# Heavy and light chain mutations in an antibody Fv against a thioesterase domain-containing protein

The target is a thioesterase domain-containing protein from Pseudomonadota, and the binder is an antibody Fv. Residues are numbered sequentially along each chain as shown.

Target: MKADERHLNPLGGVHGGFAATVLDSVTGCAVHSMLEAGVGYGTIDLNIKMCRPIPQNVELLATGNVINLSKNLGISEGKIVDENGKIYAYASATCMIIRK

Starting Fv: VH: DVQLQESGPSLVKPSQTLSLTCSVTGDSIRYNQSSWIRKFPGNRLEYMGYVGYSGFINYNPSLKSRISITRDTSKNQYYLDLNSVTTEDTATYYCANNPLYYWGQGTLVTVSA VL: DIVLTQSPATLSVTPGNSVSLSCRASQSVNDSLHWYQQKSHESPRLLIKFADDRLSGIPSRFSGSGSGTDFTLSINSVETEDFGMYFCQQNFQLPPTFGGGTKLEIK

Folding the sequences together gives this model.
Amino acid sequence: MKADERHLNPLGGVHGGFAATVLDSVTGCAVHSMLEAGVGYGTIDLNIKMCRPIPQNVELLATGNVINLSKNLGISEGKIVDENGKIYAYASATCMIIRK
Amino acid sequence: DVQLQESGPSLVKPSQTLSLTCSVTGDSIRYNQSSWIRKFPGNRLEYMGYVGYSGFINYNPSLKSRISITRDTSKNQYYLDLNSVTTEDTATYYCANNPLYYWGQGTLVTVSA
Amino acid sequence: DIVLTQSPATLSVTPGNSVSLSCRASQSVNDSLHWYQQKSHESPRLLIKFADDRLSGIPSRFSGSGSGTDFTLSINSVETEDFGMYFCQQNFQLPPTFGGGTKLEIK
Repeated sequence: MKADERHLNPLGGVHGGFAATVLDSVTGCAVHSMLEAGVGYGTIDLNIKMCRPIPQNVELLATGNVINLSKNLGISEGKIVDENGKIYAYASATCMIIRK
Repeated sequence: DVQLQESGPSLVKPSQTLSLTCSVTGDSIRYNQSSWIRKFPGNRLEYMGYVGYSGFINYNPSLKSRISITRDTSKNQYYLDLNSVTTEDTATYYCANNPLYYWGQGTLVTVSA
Repeated sequence: DIVLTQSPATLSVTPGNSVSLSCRASQSVNDSLHWYQQKSHESPRLLIKFADDRLSGIPSRFSGSGSGTDFTLSINSVETEDFGMYFCQQNFQLPPTFGGGTKLEIK
């Protein structure tokens, strides 16, 4: 499929803010997907490595993985990669899990 | 009350795809983690994978090349496909959610020639 | 993968007596250790989440303790409906894993 705005084709000028927004989303969603219904989270730390410039009109994949999950904290990582696995950006996140 | 019910074949031949359905009532799967777990003969439990919020998916690496978990939120159902089965895939298959609070009754699937 | 080792494999007890079931993790799982009961011909039932949080509707004779690598499920004054399999499960690290189980049976 051709890339759309969800596949990290930046608008206007490509910069770290767009990659950061996507990486915040996938790292948070990875933690959230492990939680009970009605349990929330908040990202309290997001550390990003900008490995390569994000190209326009190239389909990229953003992935998130939980590293550790405890009662009150979730640790996750995220990547933006191409179809060959070349890494464009990487993030680690700490999410606070909000119960009740 | 939330209820989960597995359905599908009880016998599958080696090399075929095992396909199961979990039907959920009493709550929406849209905002739930929807998991598959299996219990082998000898009481060993294996977490197979889930589909969660926004369609987020995670599979047990031991099954990654063979497993697919999908859902249909309009039917409140989610599905397991396990490709290229062998007799070692004989187990009782459970669906579960929230994440492992509500469980179905389980369905025994035998893989035999 | 994180391996959970449960001991003993079988525990014989006379109703009214108390027992402790052990779960040991191959590495720290912090507090992300959960306990399930499975009776014959039934699905697993979550008893305790996060090592010591007993779920609503679970009898107070069940309690959990421990953190890190060593966890215990205690049953005070075992009742006849308590006999069956008990499993620990971790979700600290993916994939989630289960212990091999402890069978609680009548002495």

All structures here are computed models, and whether each change strengthened or weakened binding is likewise a computed prediction that no measurement has confirmed.

## 1. Light N91→E / light F92→M

Both mutations fell in CDR-L3 of the starting Fv. Light N91 only grazed target L69. Light F92 lay against target N68, while its backbone paired with the backbone of L69. The mutant is predicted to weaken binding severely, so the starting Fv stayed the running best. The model gave no reliable placement for either new side chain. One plausible factor is that M92 lacks the aromatic ring that had covered N68, though E91 changed at the same time and also brought in a charge.

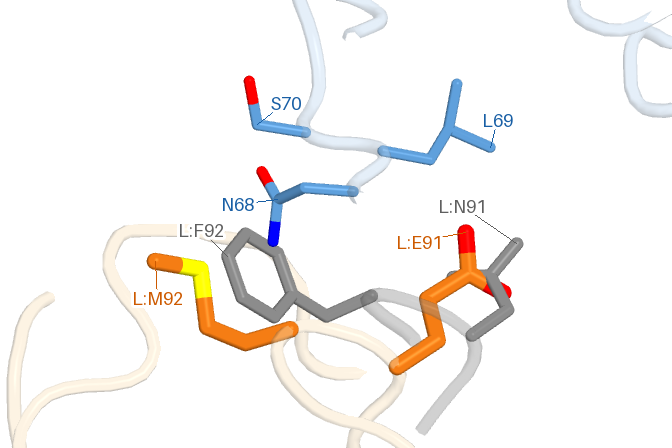
Light F92→M and N91→E near target N68, L69 and S70, with the old side chains in gray, the new ones in orange and the target in blue. Here and below, any dashes link polar atoms that lie close in one sampled model; a bond that most other predictions lack is treated as absent in the text.

## 2. Heavy F56→R / light F92→Y

Heavy F56, in CDR-H2, was buried against target C29, A30, S33 and G64. Light F92 again supplied its contact with N68 and its backbone pairing with L69. This combination is predicted to be very damaging, and the running best did not change. No trustworthy contacts could be read for the mutant. Putting a charged R where F had met the small, largely nonpolar C29 and A30 probably hurt, but Y92 cannot be cleared of blame.

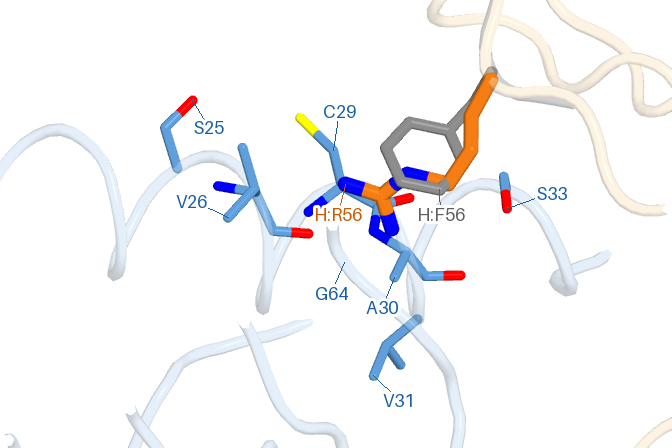
Heavy F56→R, laid onto the earlier design's pose, near target S25, V26, C29, A30, V31, S33 and G64.

## 3. Light F50→E / light Q93→V

Light F50, in CDR-L2, rested on target K71 and R99. Light Q93, in CDR-L3, made slight contact with I67 and N68. Predicted affinity falls sharply for this mutant, which was dropped. Its interface could not be modelled with confidence. On charge alone, E50 might have been expected to suit K71 and R99, so the contacts do not explain the result. The loss of F50's broad aromatic surface is one possibility.

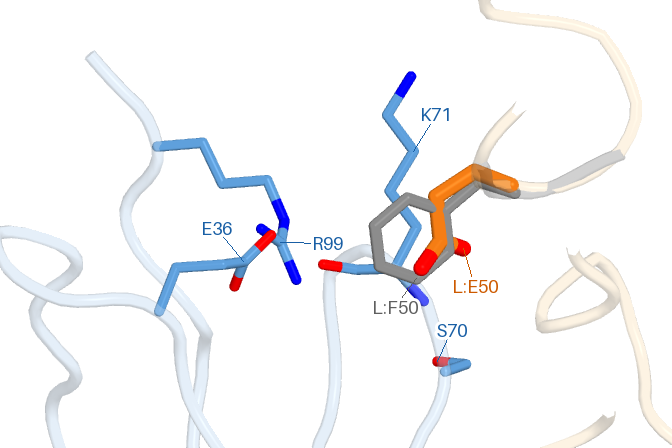
Light F50→E, laid onto the earlier design's pose, near target E36, S70, K71 and R99.

## 4. Heavy Y53→W / light D31→T

Heavy Y53, in CDR-H2, sat against target H32 and S33. Light D31, in CDR-L1, hydrogen-bonded to the backbone of K71. Another large predicted loss followed, and the starting Fv remained the running best. The new contacts were not resolved. W is bulkier and less polar than Y, which may suit the H32 and S33 surface poorly, but the two mutations were not separated.

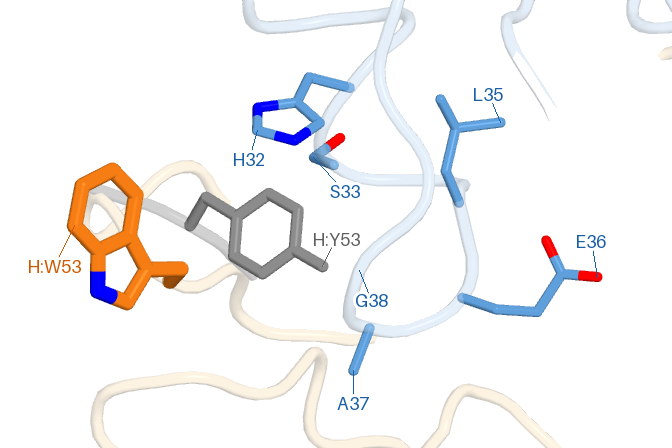
Heavy Y53→W, laid onto the earlier design's pose, near target H32, S33, L35, E36, A37 and G38.

## 5. Heavy Y53→R / heavy F56→L

Both positions are in CDR-H2: Y53 against target H32 and S33, F56 against C29, A30, S33 and G64. The pair is predicted to be tolerated, with binding about level with the running best, and it was not carried forward. R53 hydrogen-bonded to H32 and lay against it, while L56 kept C29 and A30 but gave up S33 and G64. Heavy Y50 also lost its hydrogen bond to S33. L56 is still hydrophobic, which may be why the C29 and A30 contact survived.

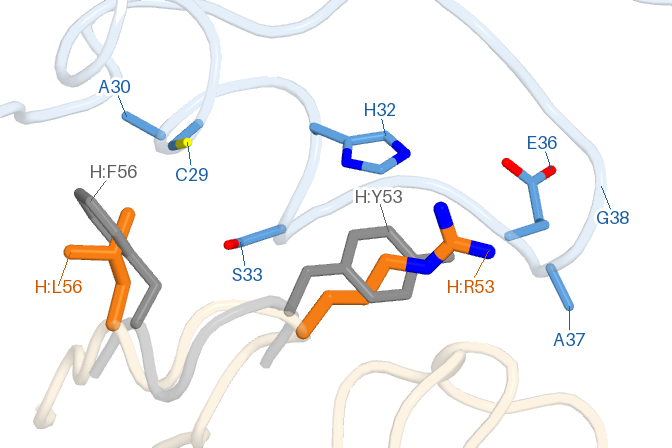
Heavy F56→L and Y53→R near target C29, A30, H32, S33, E36, A37 and G38.

## 6. Heavy N98→Y / light S32→E

Heavy N98, in CDR-H3, hydrogen-bonded to the backbone of target A37. Light S32, in CDR-L1, did the same with the backbone of L69. The mutant is predicted to weaken binding by a wide margin, leaving the running best in place. No dependable pose emerged. Both replacements are larger than the residues they displaced, so crowding is a reasonable guess, but neither mutation can be singled out.

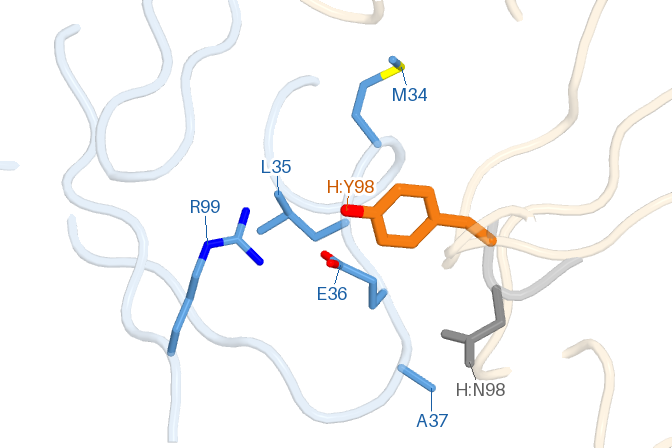
Heavy N98→Y, laid onto the earlier design's pose, near target M34, L35, E36, A37 and R99.

## 7. Heavy G52→R / light L94→F

Heavy G52, in CDR-H2, came only lightly into contact with target S33. Light L94, in CDR-L3, packed against M34. This mutant is predicted to be strongly damaging and was discarded. Its contacts could not be assigned. G has no side chain, so R52 added a long, charged group where there had been almost nothing, and that may have disturbed the fit. The share due to F94 is unknown.

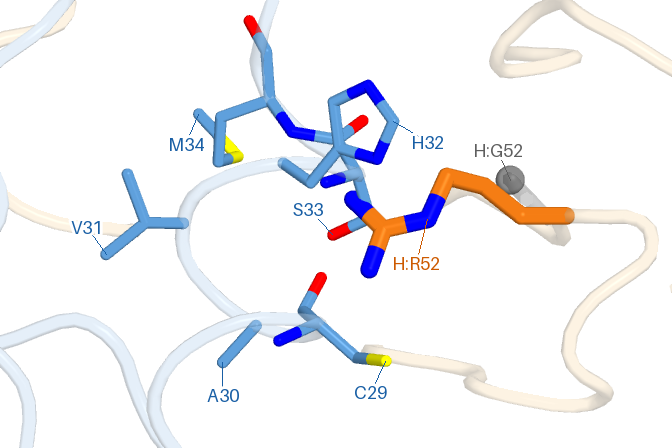
Heavy G52→R, laid onto the earlier design's pose, near target C29, A30, V31, H32, S33 and M34.

## 8. Light S32→P / light F92→T

Light S32 hydrogen-bonded to the backbone of target L69, and light F92 combined side-chain contact with N68 and backbone pairing with L69. Predicted affinity falls clearly, though less than in the severe losses above, and the running best held. This time the interface was readable. P32 lay against S70, and T92 kept the backbone pairing but not the N68 contact. Light N30 newly hydrogen-bonded to N68 and touched S70. These gains evidently did not compensate, perhaps because T is too small to replace the ring of F92.

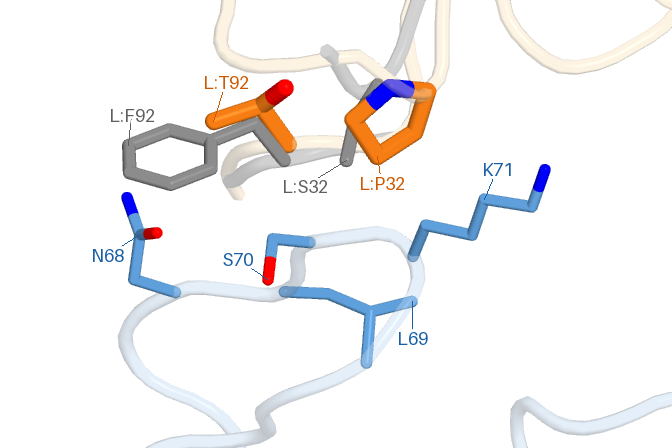
Light F92→T and S32→P near target N68, L69, S70 and K71.

## 9. Light D53→N / light L94→P

Light D53, in CDR-L2, formed a salt bridge with target K71, and light L94 packed against M34. The double mutant is predicted to bind far more weakly, so it was not kept. N53 had no stable partner on the target. P94, by contrast, met both M34 and V66, and light F92 now rested on L69, while heavy F56 lost S33. The likeliest culprit is the missing charge: neutral N cannot form a salt bridge with K71.

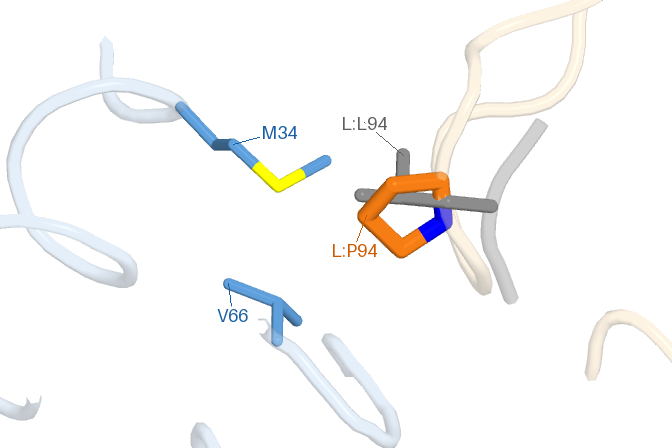
Light L94→P near target M34 and V66.

## 10. Heavy P99→K / light S32→T

Heavy P99, in CDR-H3, sat against target E36, and light S32 hydrogen-bonded to the backbone of L69. The result is a steep predicted loss, with the starting Fv still the running best. The model was too uncertain to show new contacts. K99 has the opposite charge to E36, and T32 retains a hydroxyl, so simple chemistry does not account for this outcome.

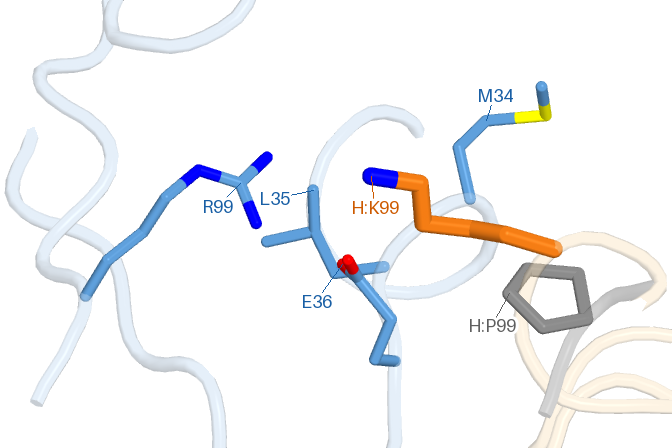
Heavy P99→K, laid onto the earlier design's pose, near target M34, L35, E36 and R99.

## 11. Heavy N32→Y / light F92→L

Heavy N32, in CDR-H1, just reached target A37. Light F92 held its usual place beside N68 and L69. The mutant is predicted to be badly damaging, and nothing was carried forward. No new contacts could be trusted. L92 is hydrophobic but not aromatic, so the ring itself may matter, although the bulkier Y32 could also have contributed.

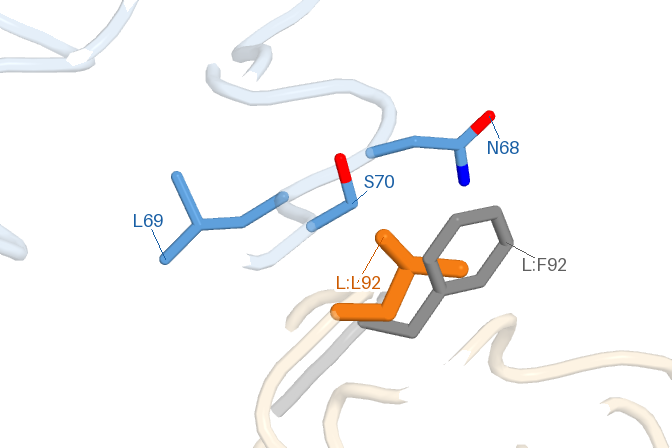
Light F92→L, laid onto the earlier design's pose, near target N68, L69 and S70.

## 12. Heavy Y50→N / heavy Y53→N

Two CDR-H2 tyrosines changed together. Heavy Y50 hydrogen-bonded to target S33 and packed on S33 and M34; heavy Y53 lay against H32 and S33. The mutant is predicted to strengthen binding, and it replaced the starting Fv as the running best. N50 made only slight contact with S33 and M34, but N53 hydrogen-bonded to H32. Nearby, heavy N58 gained a hydrogen bond to S33, and heavy Q33 packed on S33 and bonded to the backbone of L35. Smaller, polar side chains may suit this surface better, though the pair was never split.

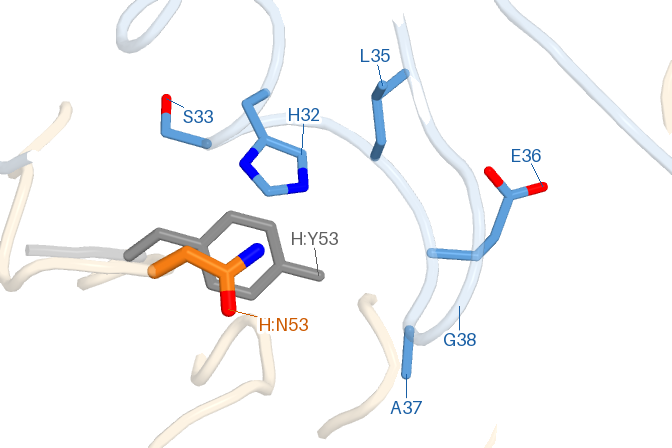
Heavy Y53→N near target H32, S33, L35, E36, A37 and G38.

## 13. Light S32→W / light F92→L

These mutations were added to the new running best, with heavy N50 and N53 in place. Light S32 still hydrogen-bonded to the backbone of target L69, and light F92 still met N68 and paired with L69. Binding is predicted to weaken greatly, so the running best was unchanged. The mutant's contacts remained unresolved. W32 is far larger than S and may not fit beside L69, but L92 confounds the reading.

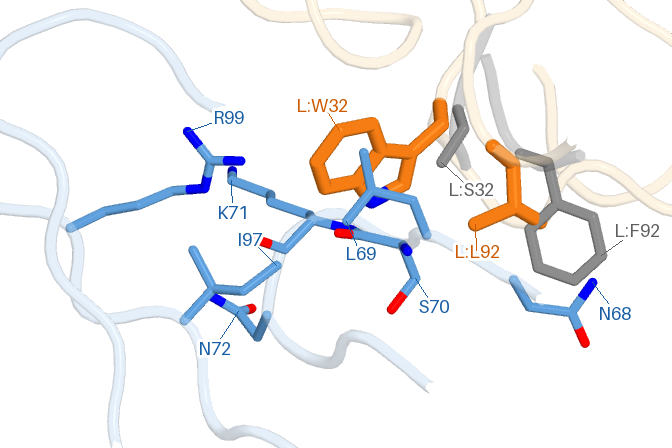
Light S32→W and F92→L, laid onto the earlier design's pose, near target N68, L69, S70, K71, N72, I97 and R99.

## 14. Heavy Q33→A / light D53→E

Heavy Q33, in CDR-H1, packed on target S33 and hydrogen-bonded to the backbone of L35. Light D53 held its salt bridge with K71. The mutant is predicted to be advantageous, and it became the running best. A33 only skimmed S33 and L35, while E53 preserved the salt bridge. Heavy N50 gained a hydrogen bond to the backbone of S33, whereas heavy P99's contact with E36 and light D31's bond to K71 disappeared. The smaller A33 may have given N50 more room, but the two mutations' effects cannot be divided.

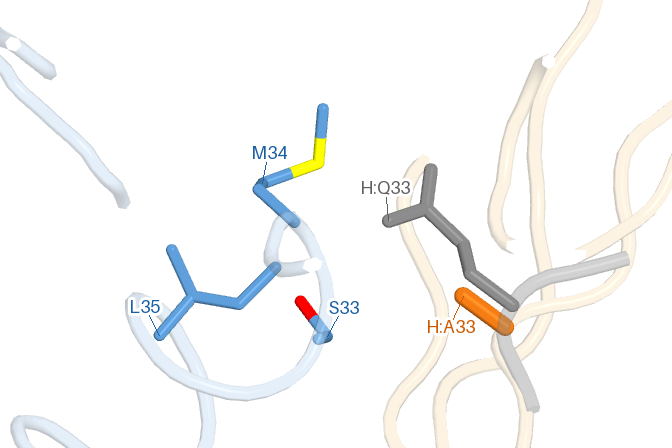
Heavy Q33→A near target S33, M34 and L35.

## 15. Heavy N50→L / heavy P99→E

Heavy N50 now hydrogen-bonded to the backbone of target S33, and heavy P99 merely brushed M34, L35 and E36. Predicted affinity drops heavily, and the running best from the previous mutant stood. No reliable pose was obtained. L50 cannot form a side-chain hydrogen bond, which may explain part of the loss; E99, which shares its charge with E36, may explain some too.

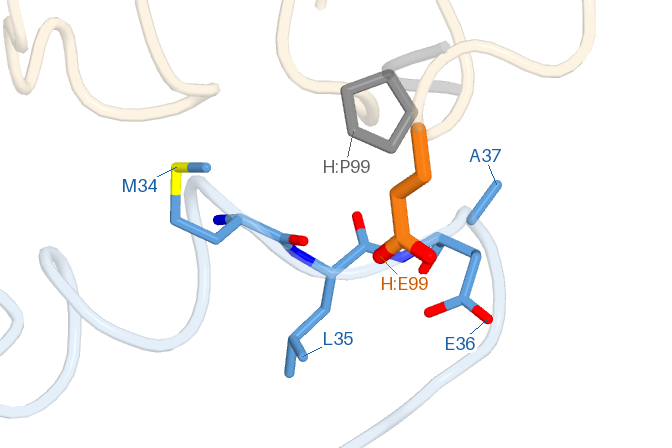
Heavy P99→E, laid onto the earlier design's pose, near target M34, L35, E36 and A37.

## The final design

The best design overall carried heavy Q33→A, Y50→N and Y53→N with light D53→E. It is predicted to bind better than the starting Fv, with moderate confidence in the modelled interface.

Final Fv: VH: DVQLQESGPSLVKPSQTLSLTCSVTGDSIRYNASSWIRKFPGNRLEYMGNVGNSGFINYNPSLKSRISITRDTSKNQYYLDLNSVTTEDTATYYCANNPLYYWGQGTLVTVSA VL: DIVLTQSPATLSVTPGNSVSLSCRASQSVNDSLHWYQQKSHESPRLLIKFADERLSGIPSRFSGSGSGTDFTLSINSVETEDFGMYFCQQNFQLPPTFGGGTKLEIK

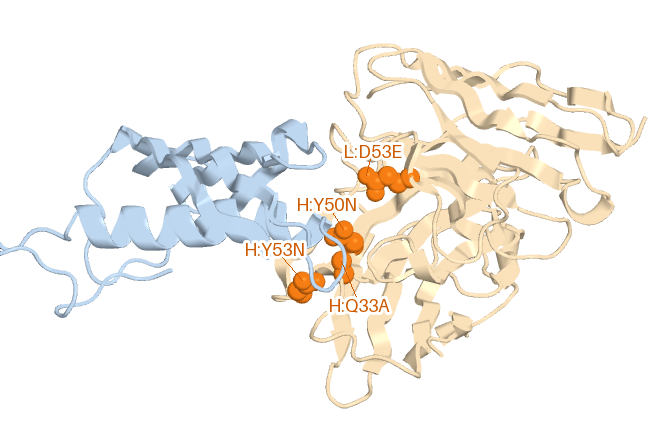
The whole final complex, with the target in pale blue, the binder in pale orange and the side chains that differ from the start as orange spheres.

## What this target wants from a binder

The predictions favor small, polar side chains in CDR-H2 facing target H32 and S33. Heavy N50, N53 and N58 all hydrogen-bond there in the final model. R53 was tolerated alongside L56, while W53 and L50 appeared only in losing pairs.

Heavy F56 should stay hydrophobic against C29 and A30: L was tolerated there, whereas R came with a large predicted loss. Heavy N98 is worth keeping for its bond to the backbone of A37. Heavy P99 is harder to read, since both K and E fell in losing pairs even though its own contact with E36 proved dispensable.

On the light chain, position 53 calls for a negative charge to meet K71; D and E both served, but N lost the contact. F92 is best left aromatic and unchanged, as M, Y, T and L all appeared in weakened mutants, always with a partner mutation. Small S32 is the safest choice beside L69, since E, P, T and W fared no better under the same caveat. F50, against K71 and R99, and L94, against M34 and V66, also merit keeping.

What to avoid, then, is bulk at heavy G52 and N98, charge at heavy F56, and loss of charge at light 53. Because every mutant changed two positions, each of these lessons is a lead for single-mutation tests, not a settled rule.